Nanobody design against an ASCH domain-containing protein

The target was an ASCH domain-containing protein from Alphaproteobacteria, and the sequence used may be a single domain of it.

Target sequence: MVAYSFTPRFEVPILEGRKTRTIRAIGRRRHARPGEELQLYVGMQTSACRLLARRSCSSVVPVRLVFGTAGLAELFEVDGAPIAPAAMEAFARADGFEDTGDMARFWFATHAKRGTAVVDFAGLMVSWA

The site centred on target residues F108 to F121, which ran from a helix through a loop (A112 to T116) into a strand, with A25 and E74 nearby. The binder was a nanobody (VHH). Both chains were numbered sequentially, without an antibody numbering scheme.

Starting nanobody: QVQLQESGGGLVQAGGSLRVSCAASGRLLSDFDVAWFRQAPGKEREFLAAMKSDGTKLYGDSVRGRFTISRDYAKNSVDLQLDGLRPEDTAVYYCAAIEPNDDNPWDWDTAYWGQGTQVTVSS

Computed backbone of the complex, before any changes:
């Protein structure tokens, strides 16, 4: 089984079943495999750590997200293929965001600093629905 | 405790390409957030691109679509491909490496810096 920690903003989307995936960097720790149990937590770094849910991993695929200046979602690739621009809003909502603008602001806030105009992220999309 | 050396600069005609490389000794660059900057005489140092330790790539606005950052694990280097070069790209190109920090991940004032490599673009 694999545990993933979330910021509190994603608690309600996870519990309501609206957020069905998480996008993570390919780091040193192992990611889940299809069929493996996922343990979804809030606050894993704190004494207030709590388990939100247990889910079954349905897929793990490569993902690439490109966000440009002014918080525009420029390109989403899933499993090596770009998704249609019309599908980007649904993609953002399934990751627990209000819309692509909300998603872009989150990604810039967590990755970008002084002078950044483009964030080009490559990682894994771990899904449970 | 990491030492950086830039290479690959030189003289090139407008429209040409160069590849600059930031090689490290002492430690693996994959453990750092690494960035490329440039500075022309009389100007402030300008951010060009960065490679985070997690593989995320960042680009400055002036170079988006022209410069591409990449990592070479075998050479322990972070490279910047400079395409479509213009005379205004003439500068000393510097790489910098900083320990990843979740609280303040891009404080380049505390980075390890190389000595720089000169890129000169003639018209």
């Amino acid at each position: 089984m694999v545990a993933y920690s979330f910021t509190p903003r994603f608690e309600v989307p996870i519990l309501e079943g609206r957020k069905t995936r998480t996008i993570r960097a390919i780091g040193r720790r192992r990611h889940a495999r299809p069929g493996e149990e996922l343990q979804l937590y809030v606050g894993m770094q704190t004494s207030a750590c709590r388990l939100l849910a247990r889910r079954s991993c349905s897929s793990v695929v490569p993902v690439r997200l490109v966000f440009g200046t002014a918080g525009l979602a420029e390109l989403f690739e899933v499993d090596g293929a770009p998704i249609a621009p019309a599908a980007m809003e649904a993609f953002a909502r399934a990751d627990g965001f209000e819309d692509t603008g909300d998603m872009a602001r989150f990604w810039f806030a967590t990755h970008a600093k002084r002078g950044t105009a483009v964030v080009d992220f490559a990682g894994l999309m771990v899904s449970w629905a | 405790q990491v030492q950086l050396q830039e290479s690959g600069g030189g003289l090139v005609q407008a429209g040409g390409s160069l590849r600059v490389s930031c090689a490290a000794s002492g430690r693996l660059l994959s453990d750092f957030d690494v960035a490329w900057f440039r500075q022309a005489p009389g100007k402030e140092r300008e951010f060009l691109a960065a490679m985070k330790s997690d593989g995320t790539k960042l680009y400055g606005d002036s170079v988006r679509g022209r410069f591409t950052i990449s990592r070479d694990y075998a050479k322990n280097s972070v490279d910047l491909q400079l395409d479509g070069l213009r005379p205004e790209d003439t500068a000393v190109y510097y790489c910098a490496a900083i320990e990843p920090n979740d609280d303040n991940p891009w404080d380049w004032d505390t980075a390890y810096w190389g000595q720089g490599t000169q890129v000169t673009v003639s018209s």

At the start, the nanobody's K57 and Y59, in CDR2, made backbone hydrogen bonds with the target strand at A117, V118 and D120. Its D54, T56 and L58 packed against the target, as did framework residues F47 and D61. Nanobody D31 and R64 formed salt bridges with target R28 and E74 respectively, while N104 and W106 of CDR3 met the target around H111 and K113.

All structures and binding outcomes here were computed, and none was measured. Each mutant was made from, and compared with, the best design up to that point, called the parent sequence.

1. N104→Y changed a CDR3 asparagine that hydrogen-bonded to target K113. The mutation was predicted to diminish binding sharply. No reliable placement on the target emerged, so the tyrosine's contacts could not be read. A bulky ring may have been a poor substitute for a small amide in this part of the loop. The parent sequence was kept.

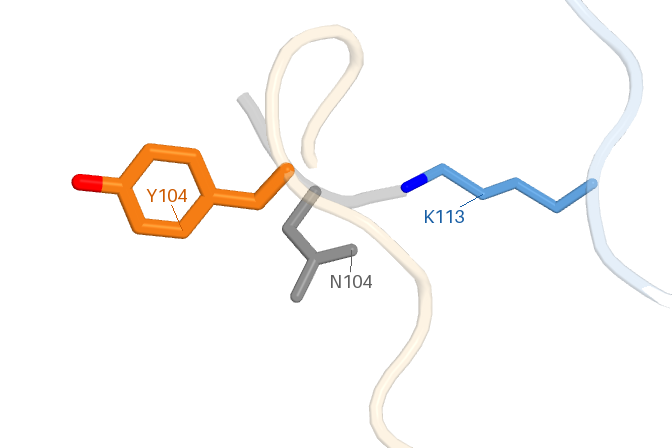
N104→Y laid onto the parent's pose near target K113, with the old side chain in gray, the new one in orange and the target in blue. These views use one predicted model apiece and draw its polar contacts as dashes; the description keeps to bonds found in a majority of the models.

2. D103→N replaced a CDR3 aspartate that had no stable contact with the target. The result was a predicted gain. The asparagine had no stable contact either, so the contacts did not explain it. Removing a negative charge while keeping the side chain's shape may have altered the conformations open to this acidic loop. The mutant became the parent sequence.

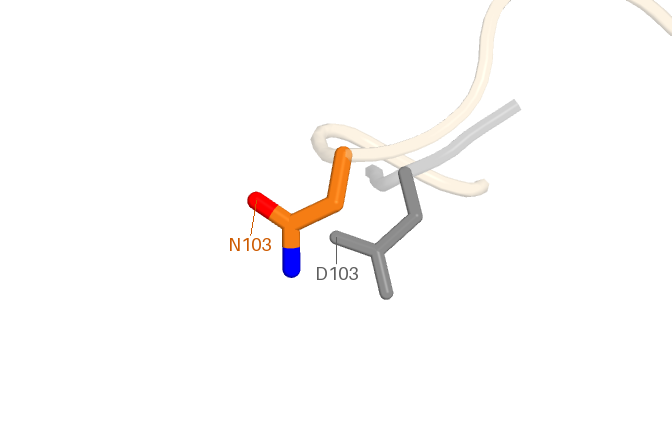
D103→N, with no target residue close enough to be drawn.

3. N104→Y was made in the new parent, where N104 had no persistent target contact. A large predicted loss followed. The backbone of Y104 hydrogen-bonded to target K113, but the ring itself found no partner. Since tyrosine was costly whether or not the asparagine had been touching the target, the likelier cause was its bulk or its effect on the shape of CDR3. Asparagine was retained.

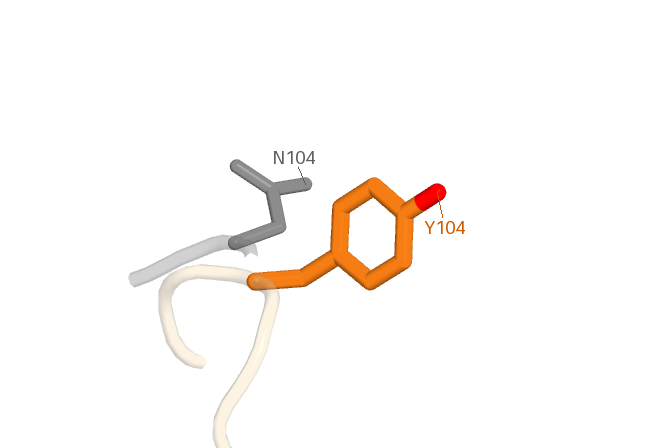
N104→Y, with no target residue near enough to show.

4. S30→R altered a CDR1 serine that made no lasting contact with the target. Predicted binding was essentially unchanged. The arginine lay close to target R28, which carried the same charge, and elsewhere nanobody W106 gained packing against target A112. Any repulsion may have been weak at this edge of the site, or offset by that packing. The mutation was not carried forward.

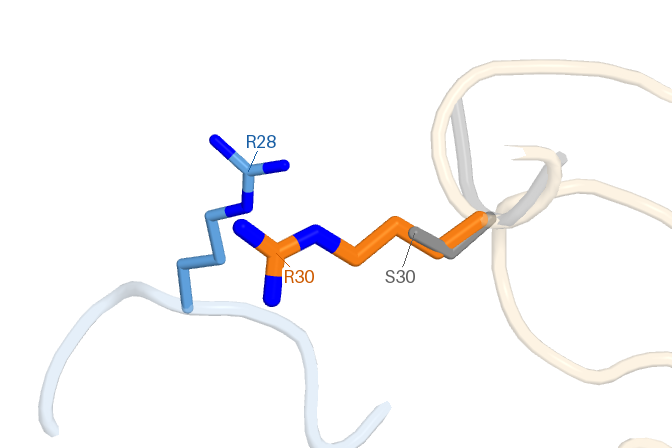
S30→R beside target R28.

5. D31→G removed the CDR1 side chain that formed a salt bridge with target R28. This made no clear difference to predicted binding. The glycine had no stable target contact, which suggested that the bridge had contributed little, as is common for ion pairs exposed to water. The parent sequence stayed as it was.

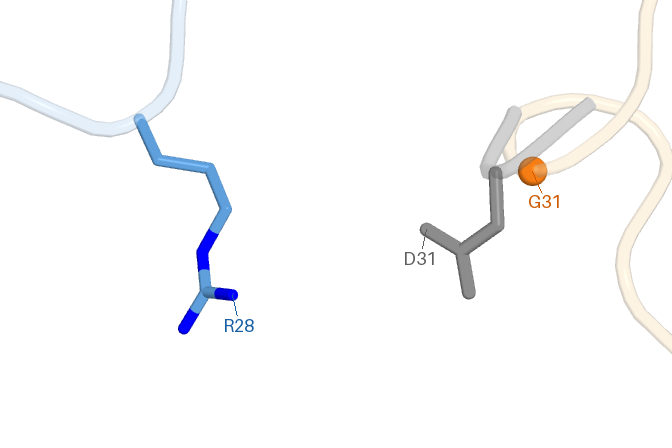
D31→G with target R28.

6. L58→F changed the CDR2 leucine that packed against target A112, T116 and V119. It was predicted to diminish binding greatly, and the mutant could not be placed on the target with confidence. The leucine had sat where the target loop joined the strand, and a larger, flat ring probably did not fit that space despite being hydrophobic. Leucine was kept.

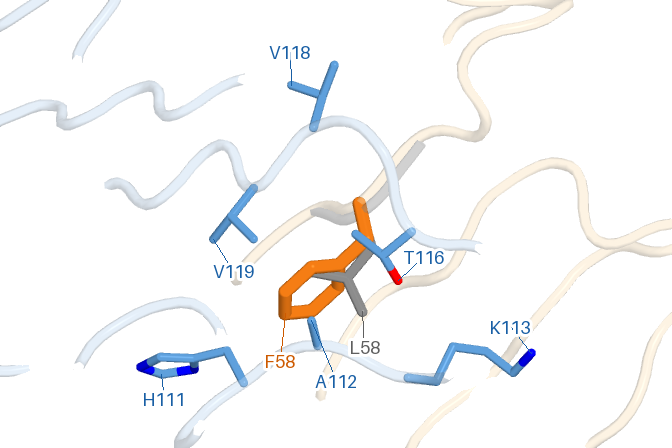
L58→F laid onto the parent's pose, among target H111, A112, K113, T116, V118 and V119.

7. K52→T replaced a CDR2 lysine that hydrogen-bonded to the backbone of target H111. The predicted loss was large, and no dependable bound structure was obtained. Lysine can reach a backbone carbonyl from some distance, and the short threonine was unlikely to span the same gap to the end of the target helix. The mutation was discarded.

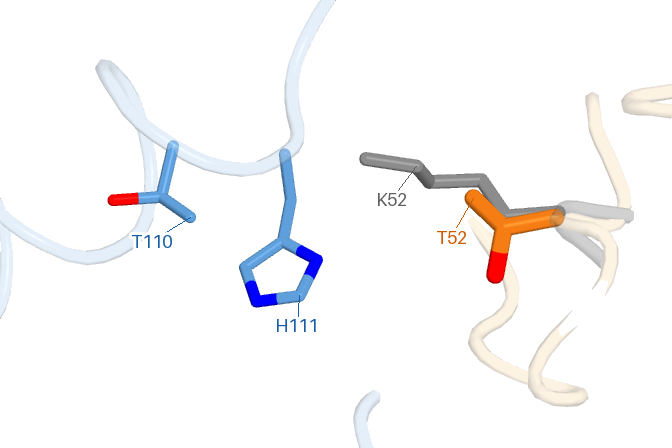
K52→T laid onto the parent's pose, with target T110 and H111.

8. Y59→V changed a CDR2 tyrosine whose backbone hydrogen-bonded to that of target A117 and V118, and which also packed against V118. Here too the outcome was a large predicted loss, with the binding mode left uncertain. Valine could in principle make the same backbone bonds, so its short, β-branched side chain may have sat poorly beside the target strand or within the nanobody itself. Tyrosine remained.

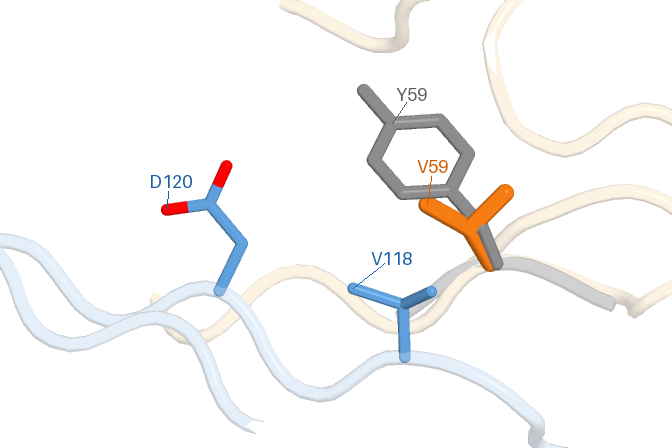
Y59→V with target V118 and D120.

9. L58→Y returned to the leucine lying against target A112, T116 and V119. Predicted binding was strongly diminished, and the complex had no trustworthy arrangement. Tyrosine presumably posed the same problem of shape as phenylalanine, with a hydroxyl to accommodate as well. The parent sequence was unchanged.

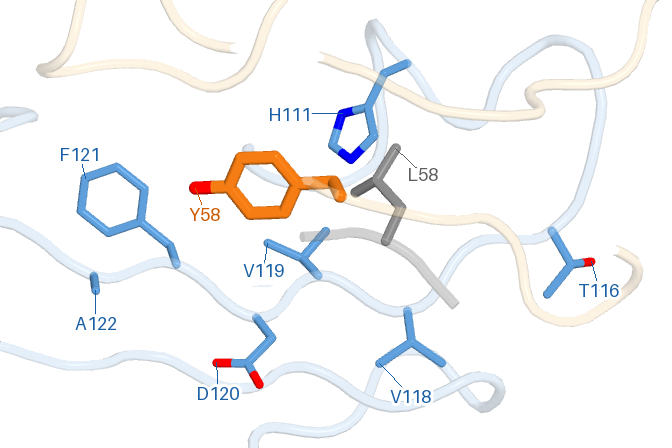
L58→Y with target H111, T116 and V118 to A122.

10. L58→I exchanged the same leucine, packed on target A112, T116 and V119, for its isomer. This was also predicted to diminish binding severely, again without a reliable placement. Isoleucine matches leucine in size and hydrophobicity but branches closer to the backbone. Together with the aromatic mutants, it suggested that the position depended on leucine's particular shape. L58 was retained.

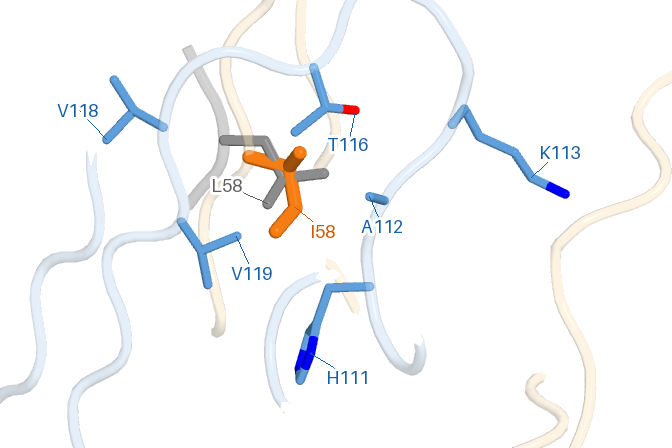
L58→I among target H111, A112, K113, T116, V118 and V119.

11. D33→E lengthened a CDR1 aspartate that had no stable target contact. The mutation was predicted to boost binding. The glutamate just grazed target K113, and nanobody K52 now also lay near that like-charged lysine. The extra methylene probably brought the negative charge within useful range of K113, although so light a contact made this explanation tentative. The mutant, carrying D33→E + D103→N, became the parent sequence.

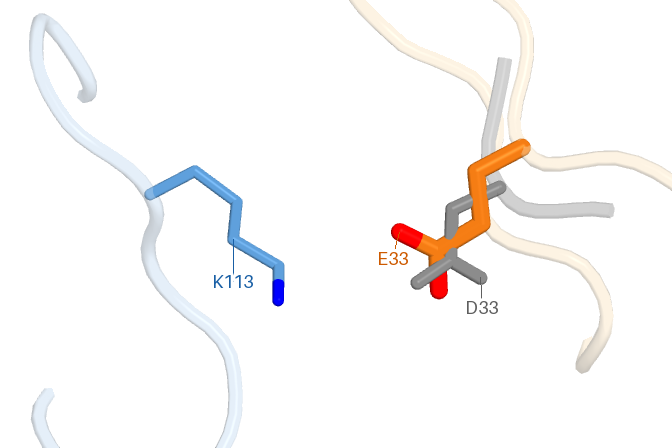
D33→E beside target K113.

12. P105→E replaced a CDR3 proline that had no persistent contact with the target. It gave a predicted gain. E105 formed a salt bridge with target R114. Nanobody N101 and the backbone of N103 gained hydrogen bonds to target K113, nanobody N104 gained one to the backbone of target A109, and nanobody K52 no longer lay close to K113. The acid suited this basic target loop, and removing the rigid proline may also have let CDR3 settle against it, but the two effects could not be separated. The mutation was carried into the parent sequence.

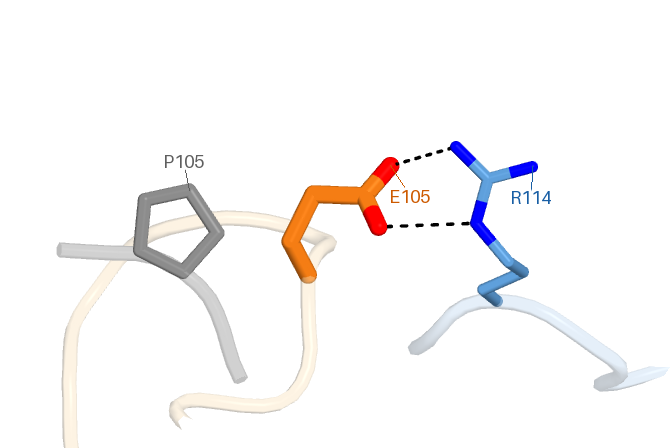
P105→E with target R114.

13. Y59→M revisited the tyrosine that paired through its backbone with target A117 and V118 and packed on V118. Predicted binding stayed about level. Methionine kept the backbone hydrogen bonds but lost the packing, which implied that the aromatic ring was dispensable. Its long, unbranched, nonpolar side chain was apparently tolerated where valine, in an earlier parent, had not been. The parent sequence kept tyrosine.

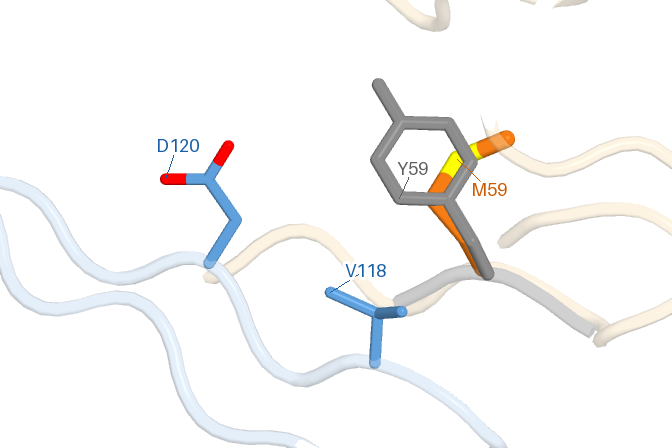
Y59→M with target V118 and D120.

14. N101→Y changed a CDR3 asparagine that hydrogen-bonded to target K113. The outcome was a predicted loss. The tyrosine made no stable target contact, and nanobody N104 lost a hydrogen bond to the backbone of target A112. The small amide had probably both accepted a bond from the lysine and helped hold the neighbouring loop in position. The mutation was dropped.

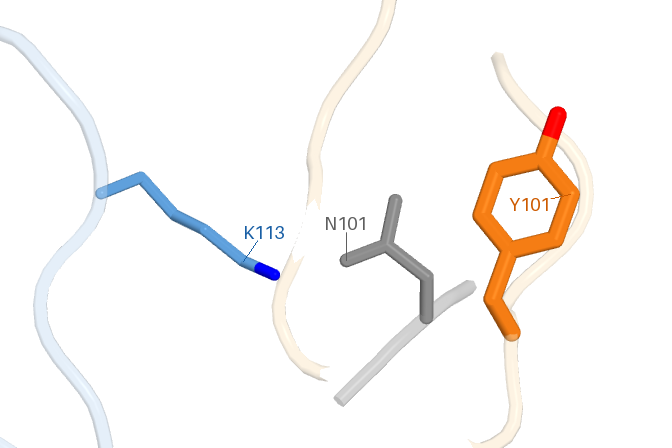
N101→Y near target K113.

15. E33→Y replaced the CDR1 glutamate, which in this parent formed a salt bridge with target K113. Binding was predicted to diminish steeply. Y33 had no lasting target contact, and nanobody N101 and N103 lost their hydrogen bonds to K113, as did N104 to the backbone of target A112. Nanobody F47 and W108 packed against K113 instead, and K52 gained a hydrogen bond to target H111, without making up the loss. Since both the shorter aspartate and the uncharged tyrosine fared worse, glutamate probably supplied the charge and reach to hold K113 among its CDR3 partners. It was retained.

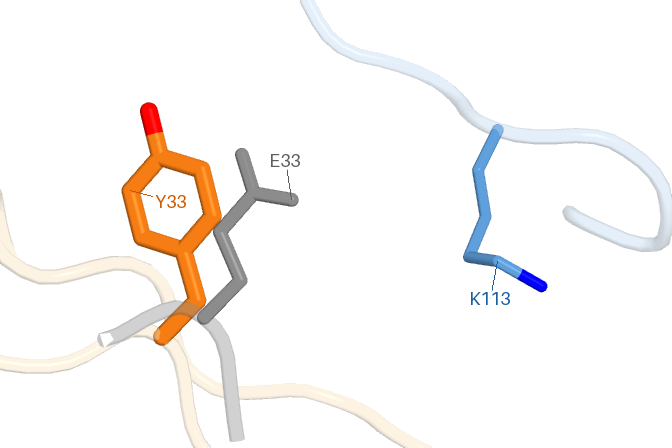
E33→Y with target K113.

16. Y59→K put a positive charge in place of the tyrosine that bonded to the backbone of target A117 and V118 and packed on V118. A predicted loss resulted. The lysine preserved those contacts and added a salt bridge with target D120, and the backbone of nanobody N101 gained a hydrogen bond to target K113. The contacts therefore did not account for the outcome. One possibility was that partly burying the charge cost more than the bridge returned, consistent with the tolerance of neutral methionine. The parent sequence was kept.

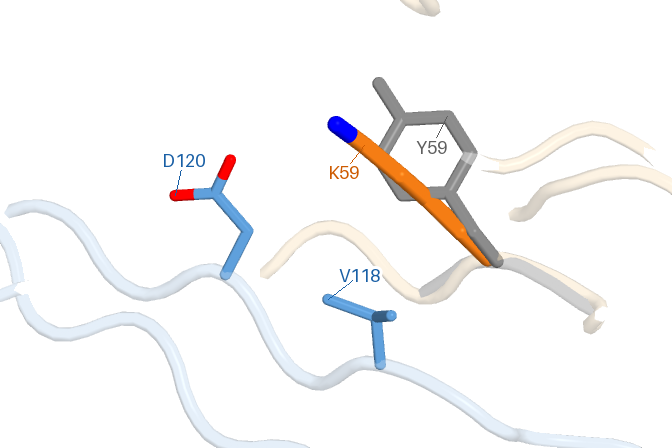
Y59→K with target V118 and D120.

The best design overall was D33→E + D103→N + P105→E. It showed a large predicted gain over the starting nanobody, and its interface was modelled with confidence.

Final nanobody: QVQLQESGGGLVQAGGSLRVSCAASGRLLSDFEVAWFRQAPGKEREFLAAMKSDGTKLYGDSVRGRFTISRDYAKNSVDLQLDGLRPEDTAVYYCAAIEPNDNNEWDWDTAYWGQGTQVTVSS

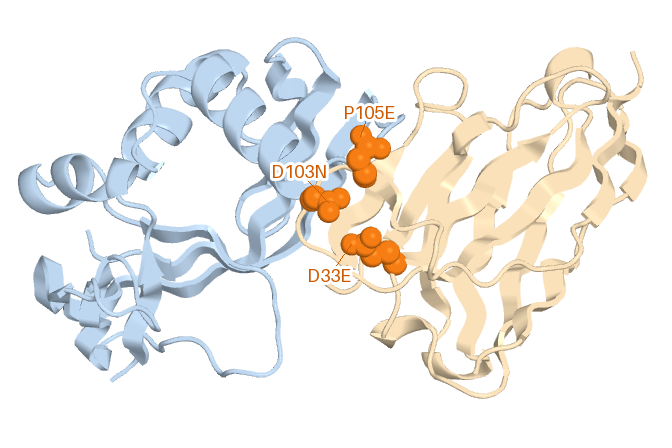
The whole final complex, with the target in pale blue, the nanobody in pale orange and the side chains that differ from the start as orange spheres.

Against this target, the predictions favored keeping CDR2 paired with the A117 to D120 strand through the backbone of nanobody positions 57 and 59. Position 58 needed leucine, with neither aromatic rings nor isoleucine accepted, and position 52 favored a lysine long enough to reach target H111. Position 59 took a large uncharged side chain, tyrosine or methionine, while valine and lysine were disfavored. Nanobody F47, D54, T56, D61, R64 and W106 also formed part of the final interface but were not varied.

The predictions also favored meeting the target's basic loop with acids of sufficient reach: glutamate at nanobody position 33 for target K113, and at 105 for target R114. Around these they favored asparagines at 101, 103 and 104, which hydrogen-bonded to K113 or the nearby target backbone in the final model. Tyrosine at 33, 101 or 104 was a choice to avoid. The changes at 30 and 31, near target R28, had little predicted effect, and a new salt bridge to target D120 was not enough to give a predicted gain.